# Side-chain substitutions in a minibinder against a PAZ domain-containing protein

The target was a PAZ domain-containing protein from Panagrellus redivivus.

Target sequence: MNLNISIPIEAFPNVAPSVPIELTAWLAATWPDLTVSDRLDRAAAMLHGRILLTSMRLGPHSRGRRFRFLNFSTRPACEIRIRGGPMADTPLPVYFKRKHGIHLAESADFPAAYGVLPDGSEGHFPLELLDFVL

Starting binder: MKSEEEIFEELIEELKELLKRVEKRKKKLKEKYKNKGFKNSEEIKKFKEKANIYDFLQEMIKRILKRATKKKNIKSMRILIRYVKRNLKEFEN

Structure prediction before any mutation:
Amino acid sequence: MNLNISIPIEAFPNVAPSVPIELTAWLAATWPDLTVSDRLDRAAAMLHGRILLTSMRLGPHSRGRRFRFLNFSTRPACEIRIRGGPMADTPLPVYFKRKHGIHLAESADFPAAYGVLPDGSEGHFPLELLDFVL
Amino acid sequence: MKSEEEIFEELIEELKELLKRVEKRKKKLKEKYKNKGFKNSEEIKKFKEKANIYDFLQEMIKRILKRATKKKNIKSMRILIRYVKRNLKEFEN
């Protein structure tokens, strides 16, 4: 059975911003009458393989990095734990608070994006810490 | 304490105020360069960047205000309010 989700992402007429746009804000503005779950269902195919940028809110070595989107997680970001390294088993929102001083807002309760960083590692990012360019 | 309907109405009013702020910023940006011109290509890039983000913020707010329904869009309105406020601060000058 084909998932026949067609997402006609129409650019806002006369407004194609040249700067990265926070993914959560873009999705909310594009489908303001849908739930978060329904938005992500529509967005997954459109975003698959697309390059996103990590937020400029991150520390200097982590900001503006290319992130290849693969899929959304099935669990909310707050239920995802770091897999390895010195912060293993740390919930994702706690990780970003400790490493970058960022208190996640609404996206702690949304699925995270799963994807690939430039060094080839795979990981999760809360949606409010990813931007895309139209 | 507050009902969802009261929260929704407060968020609508806040979005309307943010829209006025964005529109005022757009006017101020245009007037700054109306008779002055640009010094170099970098100034042109900065002007275009600000103009594009303000246009986009304006369109985002207008879209949510047009399509908002009671109770259903509170999360979307909060997301947009946070995003608009951050960009107004980021691009203040």

All structures and binding effects were computed rather than measured.

## 1. K75L

Lys75, in the binder's third helix, had no consistent contact with the target. K75L was expected to strengthen the complex, and the mutant became the running best. Leucine lay against the target's Asp109 and Phe110, probably offering the aromatic ring a better nonpolar partner than a flexible, charged lysine.

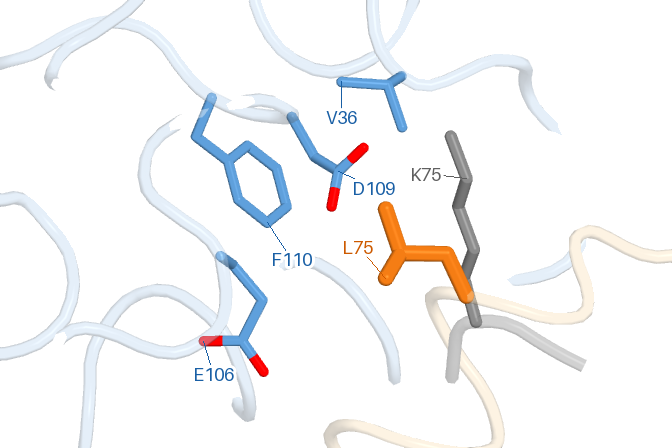
K75L near the target's Val36, Glu106, Asp109 and Phe110, with the old side chain gray, the new one orange and target residues blue. Dashes in these pictures mark polar contacts in a single prediction; the text goes by what most predictions agree on, which may be fewer bonds.

## 2. Y83F

Tyr83, also in helix 3, rested against the target's Glu22 and Ala25. Following Y83F, the complex was predicted to be far less stable, and the substitution was discarded. Phenylalanine kept these contacts and added the target's Ile21, but the binder shifted position. The missing hydroxyl evidently mattered, although the contacts did not reveal why.

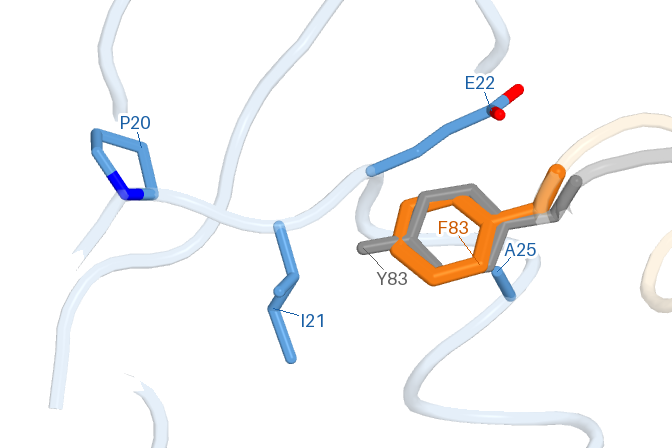
Y83F beside the target's Ile21, Glu22 and Ala25.

## 3. I64V

Ile64, in helix 2, touched the target's Pro32. Predicted binding improved under I64V, which joined K75L in the running best. Valine retained Pro32 and also reached the target's Ala29, while the binder's Asn73 settled against Pro32. Removing one carbon may have allowed a closer fit against these compact residues.

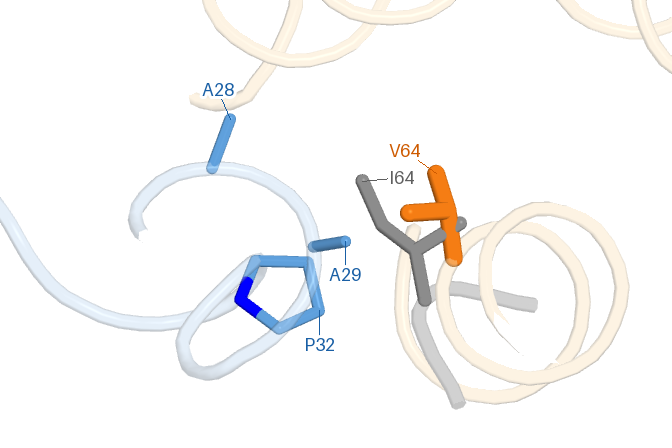
I64V beside the target's Ala28, Ala29 and Pro32.

## 4. R63I

Arg63, in helix 2, lay against the target's Ala11 and Phe12 and hydrogen-bonded to the backbone of its Ala29 and Thr30. Under R63I, computed affinity fell sharply, so arginine stayed. Isoleucine touched only the target's Pro13. A short hydrocarbon side chain cannot donate hydrogen bonds to backbone carbonyls, which probably explained much of the loss.

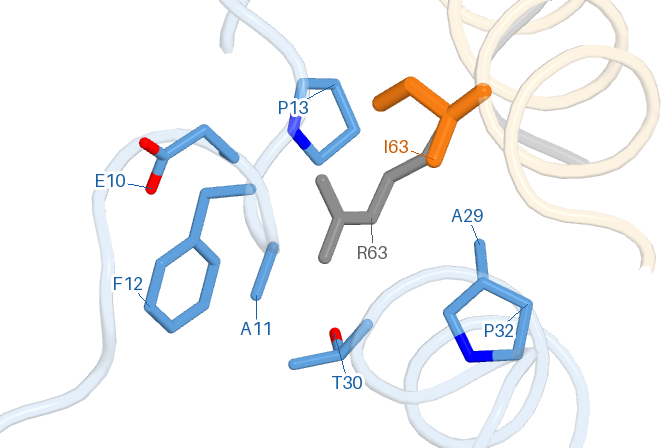
R63I with the target's Ala11, Phe12, Pro13, Ala29 and Thr30.

## 5. F56M/I79N/R82Y/R86E

Phe56, in helix 2, contacted the target's Phe12, Val15, Pro17 and Ile21. In helix 3, Ile79 met the target's Thr24, Ala25, Glu106 and Phe110, while Arg82 and Arg86 formed salt bridges with its Glu106 and Glu22, respectively. F56M/I79N/R82Y/R86E was a heavy loser for predicted binding and was dropped. No reliable binding arrangement emerged. Making position 79 polar and stripping positive charge from an acidic patch were plausible causes, but could not be separated.

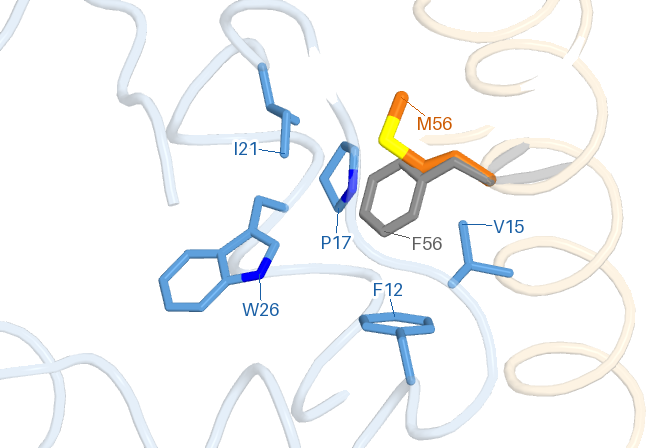
F56M laid onto the earlier design's pose, near the target's Phe12, Val15, Pro17 and Ile21.

## 6. F56I

Here the binder's Phe56, with its ring against the target's Phe12, Val15, Pro17 and Ile21, was replaced alone. F56I was expected to leave the complex about as stable, and the running best stood. Isoleucine kept Ile21 and gained the target's Val19, while the binder's Asn52 lost its hydrogen bonds to the target's Ala16 and Ser18. This nonpolar patch apparently accepted an aliphatic side chain in a different arrangement.

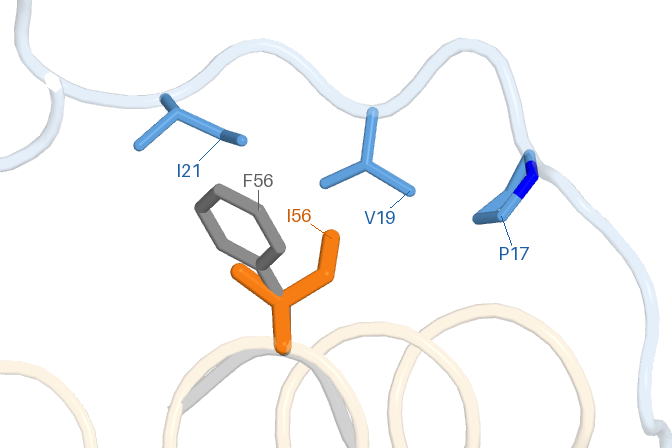
F56I with the target's Pro17, Val19 and Ile21, the old binder laid onto the new pose.

## 7. N73L/S76E

In helix 3, Asn73 touched the target's Pro32 and hydrogen-bonded to its backbone. Ser76 touched the target's Ala28 and hydrogen-bonded to its Arg39. Following N73L/S76E, the modelled complex was much less stable, and neither substitution was kept. The mutant could not be placed on the target with confidence. Leucine could not supply asparagine's hydrogen bond, and glutamate, despite complementing Arg39 in charge, may have been too long for the site.

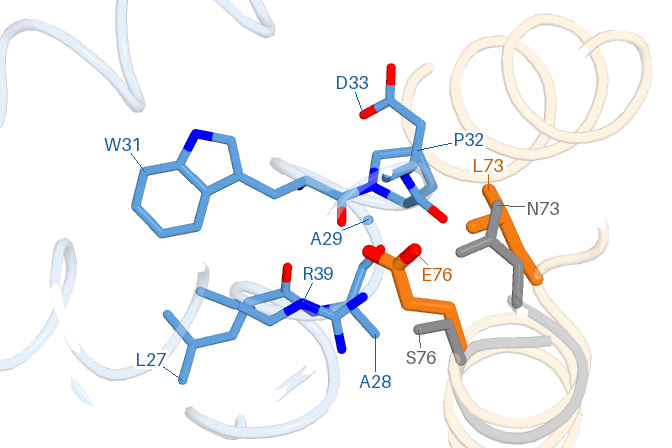
N73L/S76E laid onto the earlier design's pose, near the target's Ala28, Pro32 and Arg39.

## 8. F56K/R63M/V64I/R86H

Phe56 covered the target's nonpolar patch around Phe12, Arg63 bonded to the target backbone, Val64 met the target's Ala29 and Pro32, and Arg86 paired with its Glu22. Predicted binding was severely impaired under F56K/R63M/V64I/R86H, and the mutant was set aside. Its placement was uncertain, and no single substitution could be blamed. It put a charge at a nonpolar site while removing both arginines, and either change might have been costly.

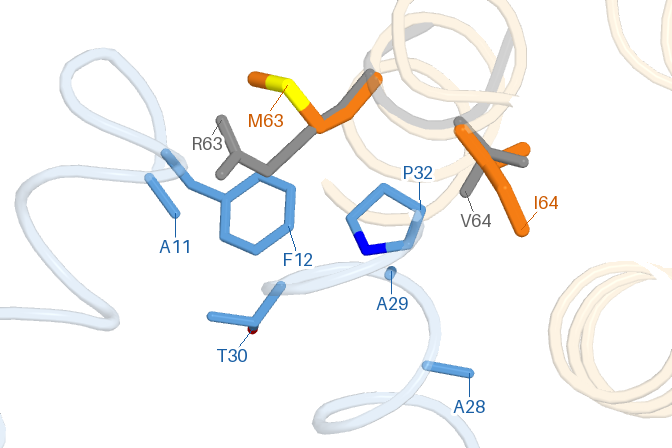
R63M/V64I laid onto the earlier design's pose, near the target's Phe12, Ala29, Thr30 and Pro32.

## 9. Y83K/R86Q

Tyr83 lay over the target's Glu22 and Ala25. One helical turn away, Arg86 bridged to Glu22 and touched the target's Arg57 despite their like charges. Under Y83K/R86Q, computed affinity dropped steeply, and both original residues remained. No dependable pose was found. Moving the positive charge to position 83 apparently did not make up for losing the ring and the arginine together.

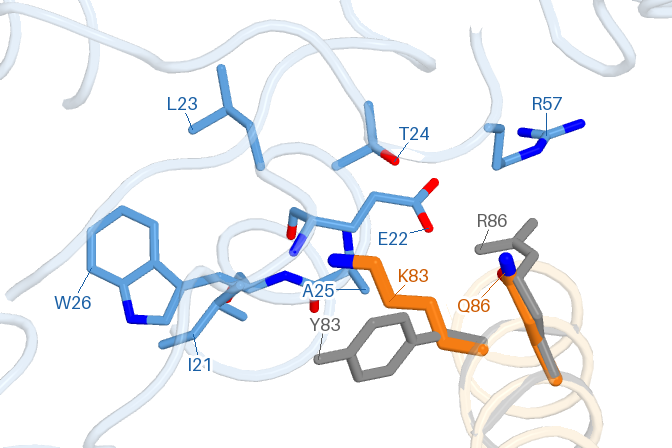
Y83K/R86Q laid onto the earlier design's pose, near the target's Glu22, Ala25 and Arg57.

## 10. E4V/I44E/E49K/S76T

Glu4 in helix 1 and Ile44 in helix 2 had no lasting target contacts, and Glu49 in helix 2 only grazed the target's Ser18. Ser76 touched the target's Ala28 and bonded to its Arg39. E4V/I44E/E49K/S76T came out a winner for predicted binding and became the running best.

Val4 and Glu44 stayed clear of the target, while Lys49 brushed its Ser18 and Val19. Thr76 kept the Arg39 bond and traded Ala28 for the target's Pro32, touching it and hydrogen-bonding to its backbone. This was the clearest local change, but the gain belonged to the set as a whole.

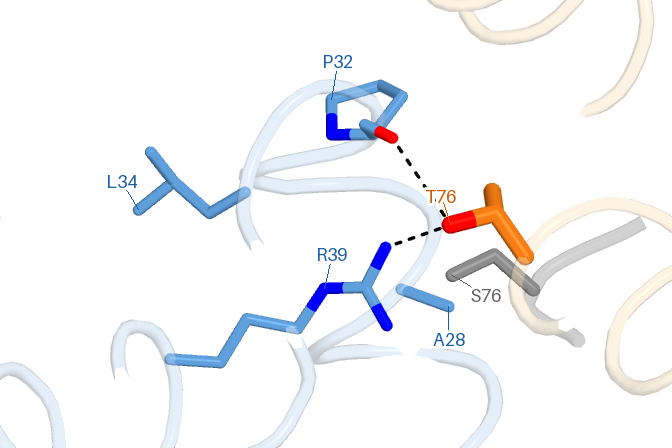
S76T with the target's Ala28, Pro32, Leu34 and Arg39.

## 11. T76S/L80I

Thr76 engaged the target's Pro32 and Arg39, whereas Leu80, a turn further along helix 3, made no steady contact. T76S/L80I was expected to strengthen the complex and was carried forward as the running best. The restored serine kept only the Arg39 bond, and Ile80 lay against the target's Ala25, Ala28 and Ala29. Isoleucine's branching near the backbone may have suited this flat alanine surface, although the substitution was not tried alone.

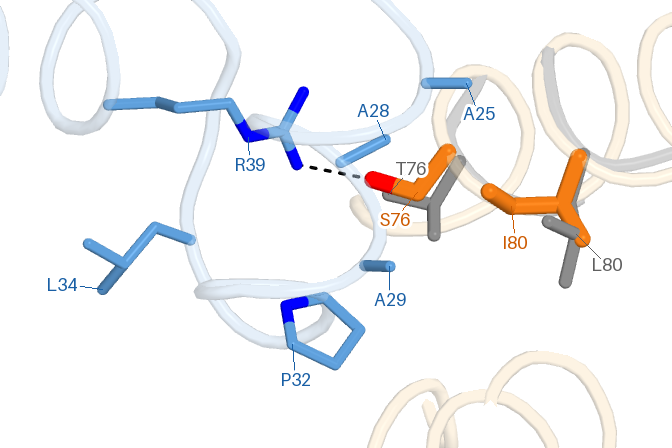
T76S/L80I with the target's Ala25, Ala28, Ala29, Pro32 and Arg39.

## 12. R86I

The binder's Arg86 still formed its salt bridge with the target's Glu22, next to the target's Arg57. Following R86I, the complex was predicted to be far less stable, so arginine was retained. Isoleucine made no consistent target contact. The salt bridge was apparently worth more than any relief from repulsion by Arg57.

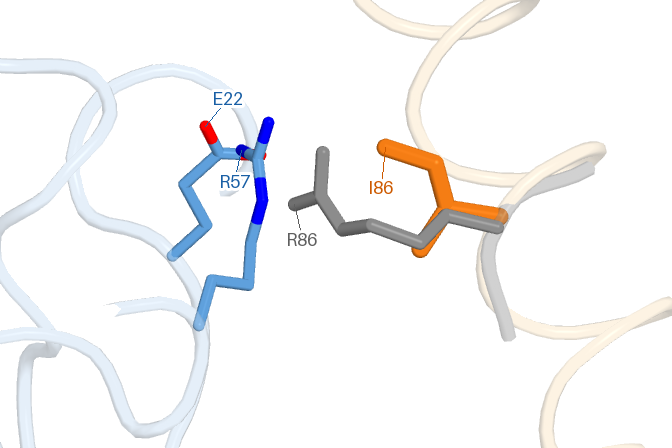
R86I beside the target's Glu22 and Arg57.

## 13. R86W

Arg86, partner to the target's Glu22 and Arg57, was next exchanged for tryptophan. Modelled binding was greatly impaired under R86W, and the running best was unchanged. The mutant had no credible pose. A large ring could in principle stack against Arg57, but, like isoleucine, it lacked the positive charge that Glu22 seemed to call for.

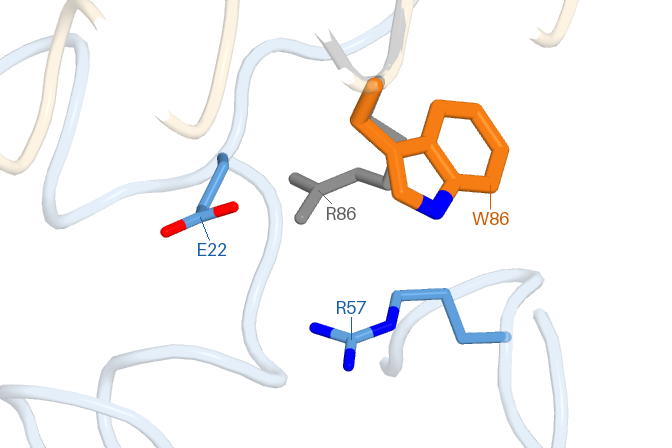
R86W laid onto the earlier design's pose, beside the target's Glu22 and Arg57.

## 14. E23K/N52K/F56I/R67K

Glu23, in helix 1, had no regular target contact. In helix 2, Asn52 touched the target's Pro17 and hydrogen-bonded to its Ala16 and Ser18. Phe56 met the target's Phe12, Pro13, Pro17 and Ile21, and Arg67 met its Ile9 and Pro32. Under E23K/N52K/F56I/R67K, computed affinity hardly moved, and the mutant was not adopted.

Neither Lys23 nor Lys52 engaged the target, Lys67 kept only Pro32, and Ile56 again lay against the target's Val19 and Ile21. As with F56I alone, the hydrogen bonds from position 52 appeared dispensable in this arrangement.

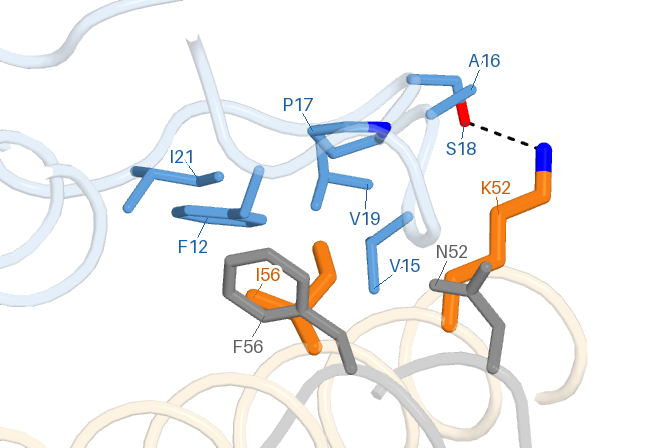
N52K/F56I with the target's Ala16, Pro17, Ser18, Val19 and Ile21.

## 15. N52R/A68S

Asn52 was hydrogen-bonded to the target's loop at Ala16 and Ser18, and Ala68, in the binder loop after helix 2, touched the target's Pro32. N52R/A68S was a loser for predicted binding, though by less than the earlier setbacks, and was discarded. Arg52 touched only the target's Val19, and Ser68 lost Pro32. Since Asn52's bonds had been lost before without penalty, the cause may have been the polar serine, the bulky arginine or the absence of Ile56 to compensate.

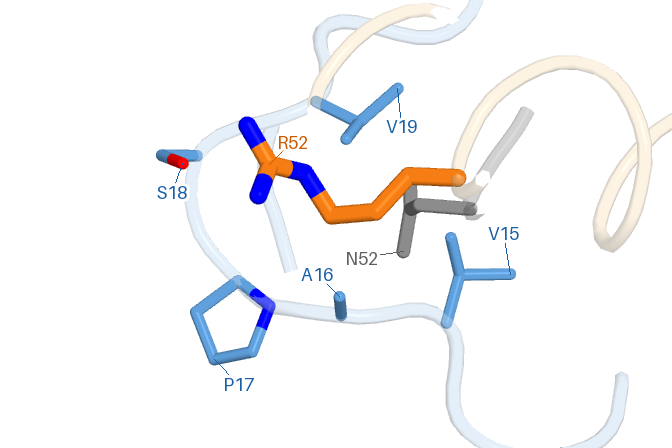
N52R beside the target's Ala16, Pro17, Ser18 and Val19.

## 16. K72N

Lys72, at the start of helix 3, made only glancing contact with the target's Asp33 and Thr35. K72N was expected to leave the complex essentially unchanged and was not kept. Asparagine hydrogen-bonded to the backbone of Asp33 and touched the target's Leu34. Meanwhile, the binder's Asn73 lost Asp33 and its Arg82 lost a salt bridge to the target's Glu128, possibly offsetting those gains.

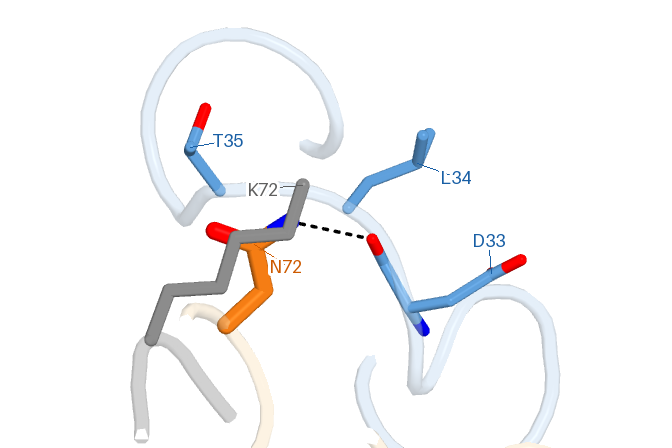
K72N beside the target's Asp33, Leu34 and Thr35.

## The final design and what the target favors

The best design overall was mutant 11, which differed from the start by E4V/I44E/E49K/I64V/K75L/L80I. Its interface was confidently modelled, and its predicted binding was far better than the starting binder's.

Final binder: MKSVEEIFEELIEELKELLKRVEKRKKKLKEKYKNKGFKNSEEEKKFKKKANIYDFLQEMIKRVLKRATKKKNILSMRIIIRYVKRNLKEFEN

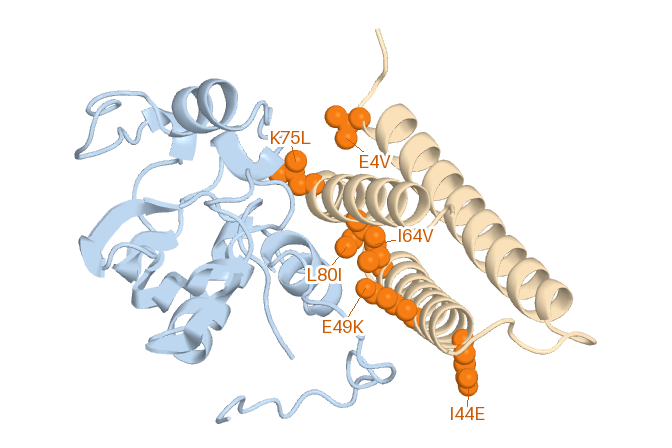
The final complex, with the target pale blue, the binder pale orange and side chains that differ from the start shown as orange spheres.

The predictions favored nonpolar binder side chains, Met60, Ile79 and Ile80, over the target's Ala25, Ala28 and Ala29, with valine preferred to isoleucine at binder position 64. Position 56 accepted phenylalanine or isoleucine against the target's Ile21. Leucine was preferred to lysine at position 75, although its contacts did not persist in the final model.

Around this core, the predictions favored specific polar groups on the binder: Arg63 to reach the target backbone at Ala29 and Thr30, and Arg86 with Tyr83 beside the target's Glu22. Replacing any of these alone was very costly, even when the change only removed tyrosine's hydroxyl. Also retained, with support only from combined substitutions, were Arg82 facing the target's Glu22, Glu106 and Glu128, Asn73 at its Pro32 backbone, and a small hydroxyl side chain at position 76 for its Arg39.

The changes to avoid were chiefly nonpolar replacements at binder positions 63 and 86 and the loss of Tyr83. Less certainly, the predictions also disfavored polar or charged side chains at positions 56 and 79 and a long one at position 76.